# Shaping a minibinder against a Bpu10I family endonuclease

A tyrosine in a loop of the target lies against both helices of the starting binder. The target is a bacterial Bpu10I family restriction endonuclease, possibly just one domain of it, and the binder is a 78-residue miniprotein. Every structure and outcome here comes from computation, and no affinity has been measured.

Target sequence: MSQASQIWSFSSKIGSRKCLKPKHLFYKSFHTAIDDSFELGPRNTFSGLSFLSSIGNIGSGGEPTIRTKNQDFILGKKQYLKSSFDPKFQDYKLIESHLGYVCAECKTNLDKTMFQEAVATSRDLKIAVPGSLYFLICEFLDMTPVSIISTQIDDVLIVRKTKRMSSNLRQEYRTPRERQLHRQQYVDFLDASKYYSDVFQRMIDKIQALIDDTSPSIENVLDQGHF

Starting binder: GIKIDMDFEFIIDEDGMELYRIVIYLTIDGEEAELEGIFPAKSSNLQIQLFLYGYVLANKSPDPDKVINEAIKYRELN

A model of the two together, with the target as the first chain:
């Protein structure tokens, strides 16, 4: 049996209600093993907590409500929250959510409207989980680039390093049938606007830095004079 | 080098969910690997590429651009 073979397979019993995601392959991207309880893939992720009760209608636990944001990709954990006015928790409200420690939007074309939506979403998600990362991942650029230093977006990635296709080209490749009719032209287009792995590597490096960011030791702090 | 081959399959599970099954066969410097992923059929190329790029990094491919782009071309042409 080959020791060098790292075969990752995700299997589901026929009849499973869960959609299997390739999380184990993704976890192999990192030097440190990610705990198997983490979940990977598209998810609604926690962005805020509200209590909808009022003085005249208190409700169990203050009627907690979770706000979520639908994300095209997360790396996160499921959490359970109990809310109660009873210190013994004999009457309470249980709610469930996912905490997204890495969140991403995945778009074909990045325009100004999509960018501004990501600015707002990143702010909401980072308020809820300040230690998280937010990425805006796009295939094509369709806006004038701007500085993101004042936003909560950790990186904006244009994986093809190319501007948006013209509308004529988009129409010619819209369906599988049209792509088949124009097969060689489409192959030439894909070769001319390939994906660049160094763009993906930027995200992996930032996630790795987050994984590596552990509590500093007193010994190291006293040796280095910072943390 | 790197050789890559892929099988794609459209399936519908018992709950009626449309799924896309990808099996990737990699040979990296003589070492063989097989990867299977099952995704919702409407998953974007970027969502699938986050899967594939992780595997390339885990195996420290000498040509990750080739692996990534062969997978994209294969999916987009089939």
């Amino acid at each position: 049996m080959s020791q060098a073979s790292q075969i990752w397979s995700f299997s589901s019993k026929i009849g499973s209600r869960k959609c299997l995601k390739p999380k184990h392959l993704f976890y192999k991207s990192f030097h440190t093993a990610i705990d198997d309880s983490f979940e990977l893939g598209p998810r609604n992720t926690f962005s805020g907590l509200s209590f909808l009760s009022s003085i005249g209608n208190i409700g169990s636990g203050g009627e907690p409500t979770i706000r979520t944001k639908n994300q095209d990709f997360i790396l996160g954990k499921k959490q359970y929250l109990k809310s109660s006015f009873d210190p013994k928790f004999q009457d309470y409200k249980l709610i469930e959510s996912h905490l997204g420690y890495v969140c991403a939007e995945c778009k074909t074309n990045l325009d100004k409207t999509m960018f501004q939506e990501a600015v707002a979403t990143s702010r909401d998600l980072k308020i809820a989980v300040p230690g998280s990362l937010y990425f805006l991942i796009c295939e094509f650029l369709d806006m004038t680039p701007v500085s993101i230093i004042s936003t909560q977006i950790d990186d904006v990635l244009i994986v093809r390093k190319t501007k948006r296709m013209s509308s004529n080209l988009r129409q010619e490749y819209r369906t599988p049938r049209e792509r088949q009719l124009h097969r060689q032209q489409y192959v030439d287009f894909l070769d001319a606007s390939k994906y660049y792995s160094d763009v993906f590597q930027r995200m992996i490096d930032k996630i790795q830095a987050l994984i590596d960011d552990t509590s500093p030791s007193i010994e190291n702090v006293l040796d280095q004079g910072h943390f | 080098g790197i050789k890559i081959d892929m099988d794609f399959e459209f399936i519908i599970d018992e709950d009626g969910m449309e799924l896309y099954r990808i099996v990737i066969y990699l040979t990296i410097d003589g070492e063989e690997a097989e990867l299977e992923g099952i995704f919702p059929a409407k998953s974007s190329n970027l969502q699938i590429q986050l899967f594939l790029y992780g595997y390339v990094l885990a195996n420290k491919s000498p040509d990750p651009d080739k692996v990534i782009n062969e997978a994209i071309k294969y999916r987009e042409l089939n």

Each design makes one or more replacements in the binder and is compared with the current lead, the best design up to that point.

## Helix contacts and the strand edge

What is the expected outcome of R21->H/L46->I/E76->L? Binder R21 has no steady contact, L46 sits in a pocket formed by target C106, I137, C138, E139, V159 and Y195, and E76 hydrogen-bonds to target Y186 and R179.

Binding probably improves, and this design becomes the current lead. H21 stays off the target, while I46 keeps the pocket except for V159 and Y195. L76 retains the backbone bond to R179 and packs against Y186 and L190. That greasy patch may suit leucine better than glutamate, though the three replacements cannot be separated.

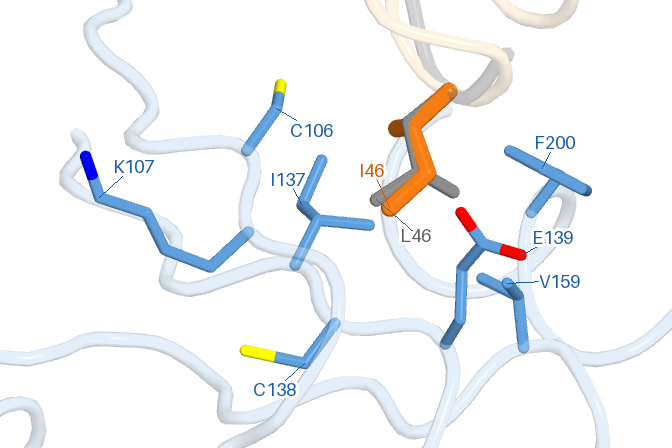
L46->I beside target C106, I137, C138 and E139, with the old side chain gray, the new one orange and target residues blue. Each close-up shows one of several predicted models, with close polar atoms joined by dashes; the description keeps to bonds found in a majority of the models.

How does M17->D/Q47->F/L76->R change predicted binding? Binder M17 only grazes the target, Q47 touches target W8 and C106 and bonds to the D72 backbone, and L76 lies on Y186 and L190.

It erodes predicted binding severely. The binder shifts and loses backbone bonds to target S9, K13 and G15. D17 makes almost no contact, F47 touches only target F73, and R76 leaves Y186 and forms a salt bridge with D191. The new charge pair apparently cannot offset the lost strand pairing.

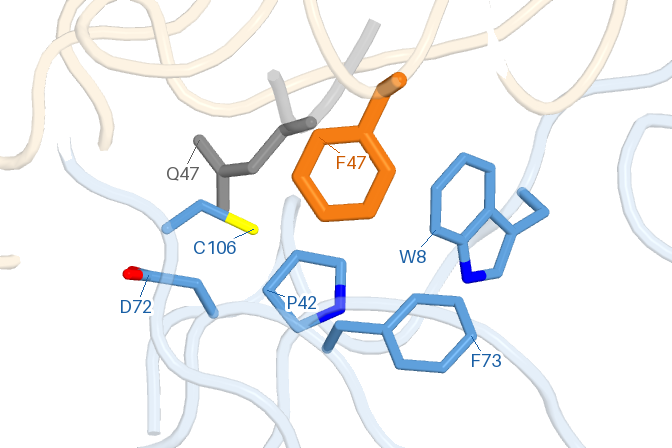
Q47->F with target W8, D72, F73 and C106.

Does I38->V tend to improve or spoil modelled binding? Binder I38, in strand 3, pairs its backbone with target S9.

It seems to do neither, and the current lead stays. V38 keeps the pairing, although binder G54 loses a bond to target S29. A backbone contact plausibly has little need of one extra side-chain carbon.

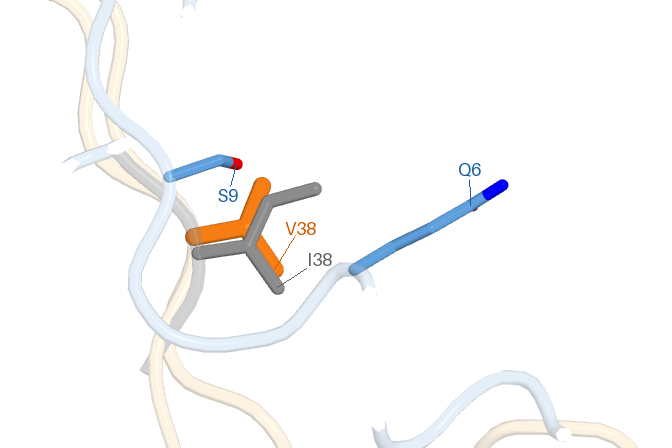
I38->V near target Q6 and S9.

Is Q47->M expected to compromise binding? Binder Q47, in helix 1, touches target W8 and C106 and hydrogen-bonds to the D72 backbone.

No, it greatly strengthens predicted binding and gives the new current lead. M47 gives up the hydrogen bond and nestles among W8, F73 and C106, a nonpolar setting that likely favors a flexible, greasy chain over an amide. Binder D15 and M17 also gain contacts along target P42, R43 and N44. The strand pairing appears to slide, with binder E32 now bonded to target K13 instead of G15, and E34 to S11 instead of K13.

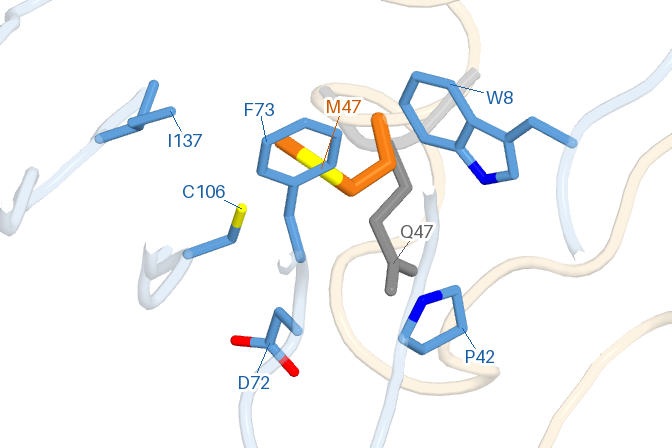
Q47->M among target W8, D72, F73 and C106.

## Strand 3 and the helix faces

What is predicted for complex formation with I46->L/F51->M/G54->N? Binder I46 occupies the pocket at target I137, F51 rests on target W8, S9 and F10, and G54 brushes S29.

Complex formation is predicted to be disfavored. L46 stays in the pocket but loses target F200, N54 meets F26, and M51 has no steady contact. Backbone bonds to target S11 and K13 also disappear. The ring at binder position 51 may help hold the strand edge, but this design does not isolate it.

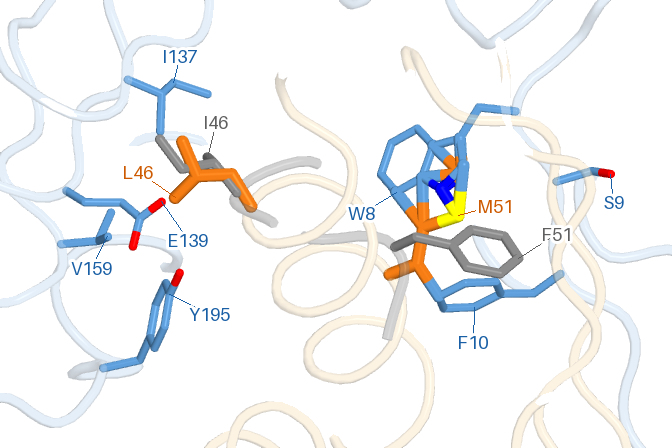
I46->L and F51->M with target W8, F10, I137 and E139.

Would A33->S count as an affinity-maturing change in the model? Binder A33, in strand 3, packs against target S12.

No, it lowers predicted affinity. S33 has no steady contact, and the neighboring bond from binder E32 to target K13 is lost. Serine's hydroxyl may be a poor fit where a methyl group packed.

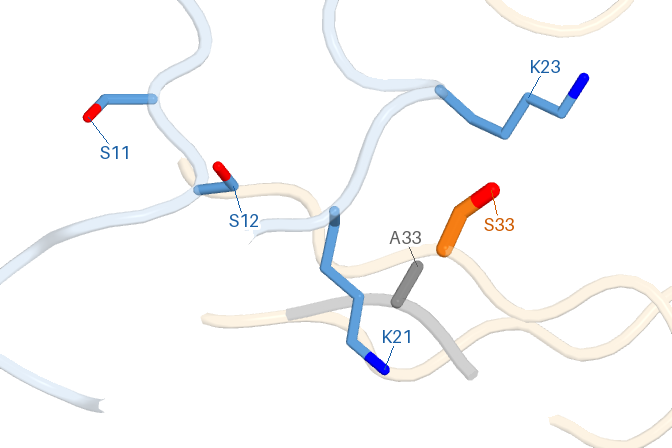
A33->S near target S11 and S12.

What binding outcome should we expect from I68->K? Binder I68, in helix 2, rests against target S197.

Binding is probably much diminished. The model cannot place this design with confidence, so its contacts offer no explanation. One possibility is that a charge here disturbs the nonpolar packing of helix 2.

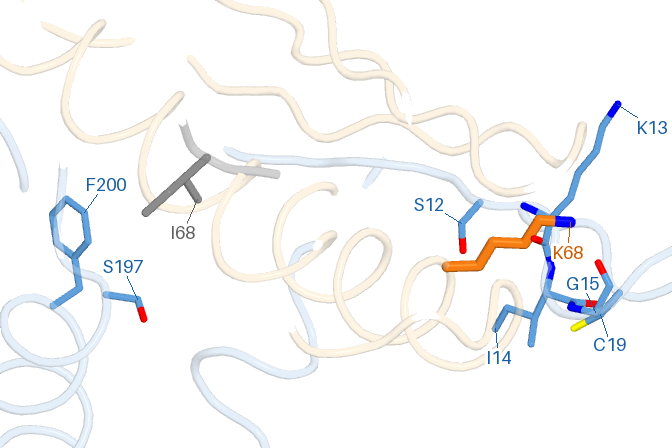
I68->K laid onto the earlier design's pose, with target S197 and F200 among the residues drawn.

What does P40->Y/F51->V/N59->M do to computed binding? Binder P40 touches target P42 and D72, F51 covers W8 through F10, and N59 skims F10.

It sharply erodes computed binding. The binder moves, with Y40 keeping only P42, V51 landing on target Y195 and F200, and M59 finding no partner. Binder D15 and M17 lose contacts along target P42 through N44. Removing the ring at position 51 is again a suspect, though any of the replacements could contribute.

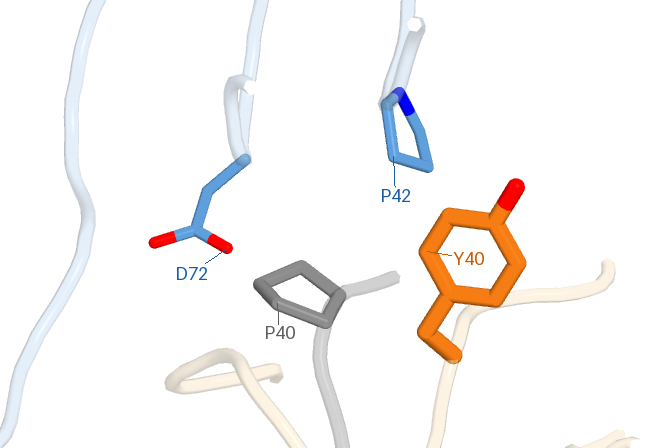
P40->Y beside target P42 and D72.

## Strand 2 and the far end of helix 1

Is M17->N/M47->F/G54->I likely to improve or spoil binding? Binder M17 lies on target P42, R43 and N70, M47 sits among W8, F73 and C106, and G54 is barely in contact with S29.

It tends to spoil predicted binding. In a shifted pose, N17 hydrogen-bonds to N70 but loses its packing, F47 trades W8 for D72, and I54 reaches target L25, F26 and I204. Both designs with F47 lose its contact with W8, hinting that a rigid ring fits poorly, but both carry other replacements.

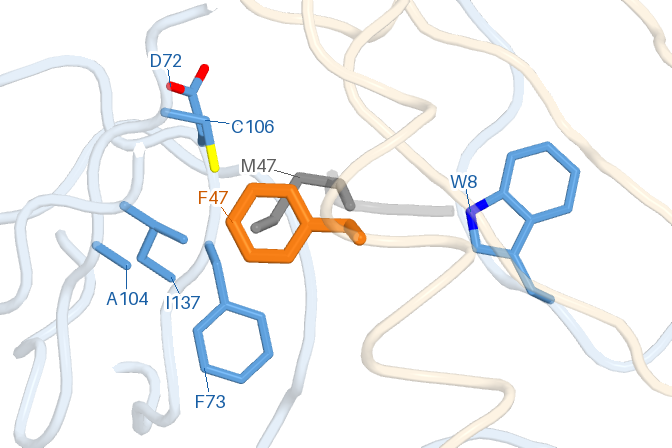
M47->F among target W8, D72, F73 and C106.

Does the model find that M17->D/G37->F/Y55->V compromises binding? Binder M17 packs on target P42, R43 and N70, G37 lightly touches I7 through S9, and Y55 lies against F10.

Yes, predicted binding is badly compromised. The binder is displaced, D17 has no steady contact, F37 grazes target L25, and V55 packs against that same leucine. Lost nonpolar contacts and added bulk at the strand edge could both be responsible.

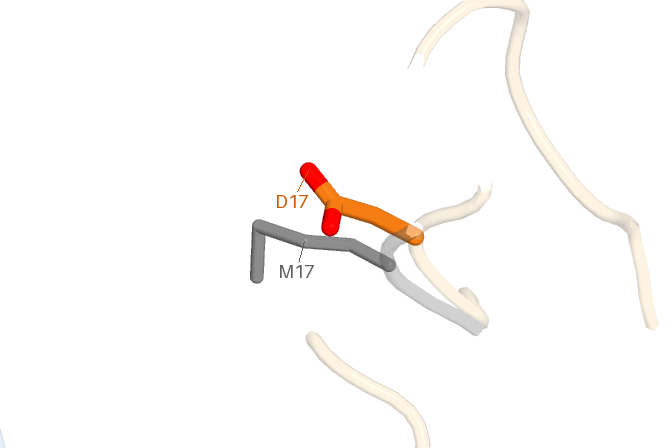
M17->D with the old binder laid onto the new pose and no target residue close enough to draw.

How is N59->W predicted to affect complex formation? Binder N59 makes only glancing contact with target F10.

The complex is predicted to be strongly disfavored. W59 reaches target W8, but the binder repositions and its backbone bonds to target S11 and K13 break. The large ring probably cannot fit without disturbing the paired strands.

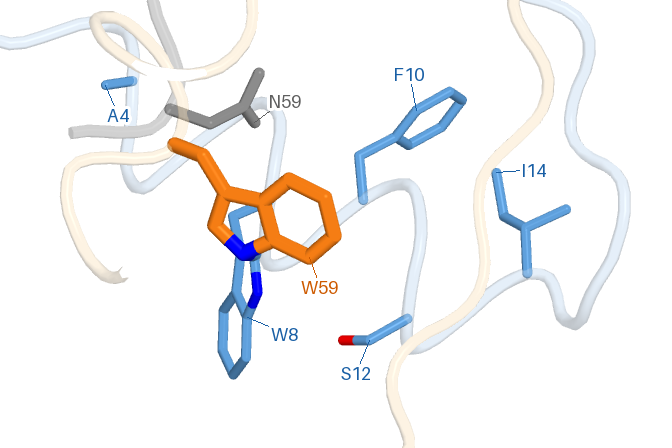
N59->W near target W8, F10 and S12.

## The pocket beside target I137

Would I22->V/I46->L/Q49->A be expected to mature affinity? Binder I22 has no steady contact, I46 touches target C106, I137 through E139 and F200, and Q49 lies on Y195 and F200.

Yes, predicted affinity rises, and this design becomes the current lead. V22 stays off the target, L46 gives up F200 but reaches V159 and Y195, and A49 keeps both aromatic partners. Since I46->L also appeared in a weaker design, its value may depend on its neighbors. Perhaps the small alanine lets helix 1 settle closer.

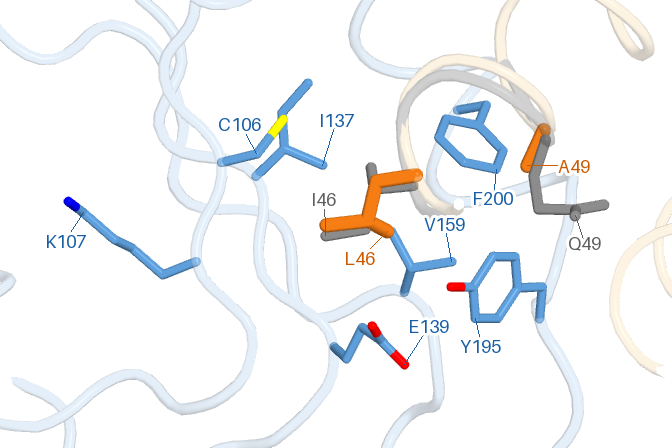
I46->L and Q49->A with target I137, V159, Y195 and F200.

What is the expected effect of L46->F? Binder L46 touches target C106, I137, C138, E139, V159 and Y195.

Binding probably falls a long way. F46 keeps I137 and V159 and adds F200, but loses the rest of the pocket, while binder I38 loses its bonds to target I7 and W8. The pocket seems to accept leucine or isoleucine more readily than a broad ring.

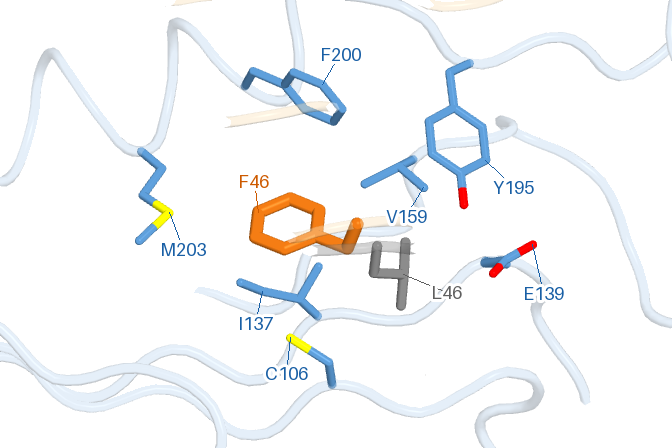
L46->F among target C106, I137, V159, Y195 and F200.

## The rim of the interface

How does E32->V alter modelled binding? Binder E32 now only brushes target S12 and K13.

It leaves modelled binding about as it is, and the current lead stays. V32 has no steady contact, which suggests that this side chain contributes little.

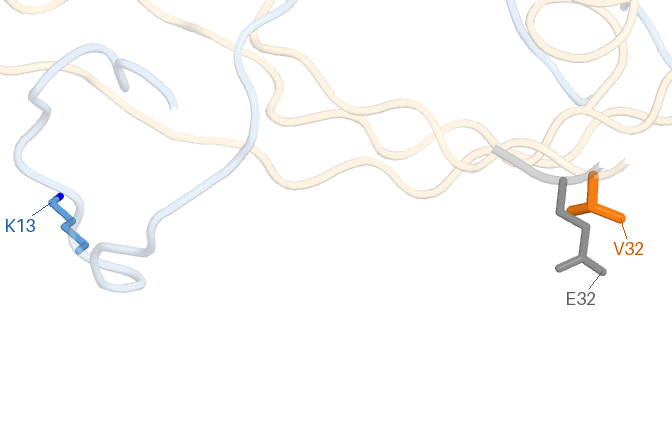
E32->V near target K13.

Should we expect E34->S/P40->K/N69->Q to help or hurt binding? Binder E34 pairs with target S11, P40 touches P42 and D72, and N69 packs on K194 and Y195 while bonding to the Y195 backbone.

It is predicted to hurt. K40 gains a salt bridge to target D72 and a hydrogen bond to N70, but S34 loses S11, and Q69 leaves Y195 and bonds to the L190 backbone. The new polar contacts seem not to repay those losses.

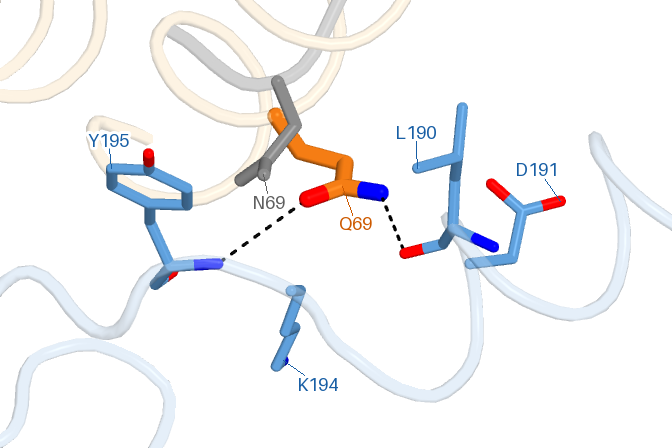
N69->Q with target L190, D191, K194 and Y195.

Is D15->H predicted to compromise binding? Binder D15, in a loop, rests on target N44.

No, predicted binding is essentially intact, and the current lead stays. H15 adds a hydrogen bond to N44 while binder M17 loses touch with that residue, so the changes may cancel.

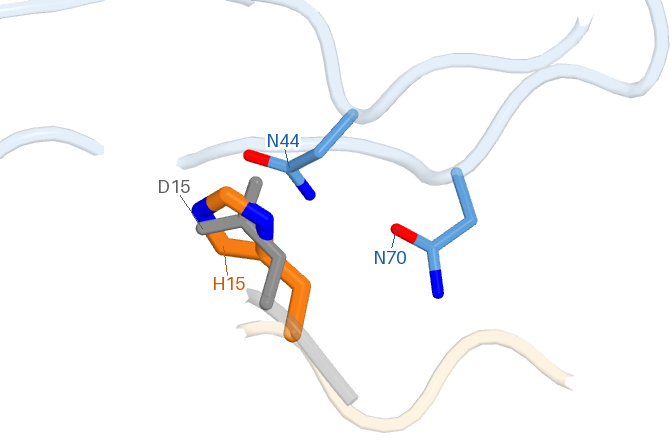
D15->H near target N44 and N70.

## The whole interface

The best design overall comes from I22->V/I46->L/Q49->A. It carries R21->H/I22->V/Q47->M/Q49->A/E76->L relative to the start, with leucine restored at position 46. Its interface is modelled with confidence, and it is predicted to bind far better than the starting binder.

Final binder: GIKIDMDFEFIIDEDGMELYHVVIYLTIDGEEAELEGIFPAKSSNLMIALFLYGYVLANKSPDPDKVINEAIKYRLLN

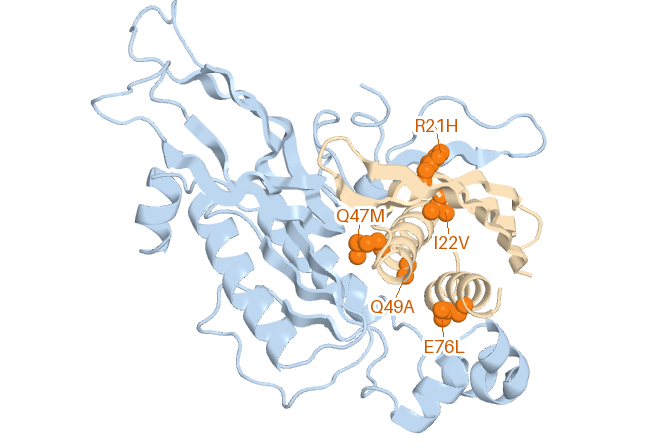
The final complex, with the target pale blue, the binder pale orange and side chains that differ from the start as orange spheres.

The predictions favor a binder whose helix 1 fits nonpolar side chains closely into the target. Methionine at binder position 47, by target F73 and C106, is the clearest single gain. Position 46 suits a branched aliphatic residue beside target I137, and alanine suffices at 49 against Y195 and F200. Binder L50 and Y53 also pack on F200, though neither was varied.

On helix 2, the favored design keeps isoleucine at 68 and asparagine at 69 against target Y195, with leucine at 76 on Y186 and L190. Strand 3 pairs its backbone with target I7, S9 and S11, and tolerates valine at 32 or 38. Methionine at 17, beside target P42, and the rings at 51 and 55, by W8 and F10, look worth keeping, although they were only replaced in combinations.

The predictions argue against phenylalanine at binder position 46, tryptophan at 59, lysine at 68 and serine at 33. They also give little reason to add a salt bridge at the cost of nonpolar packing or strand pairing.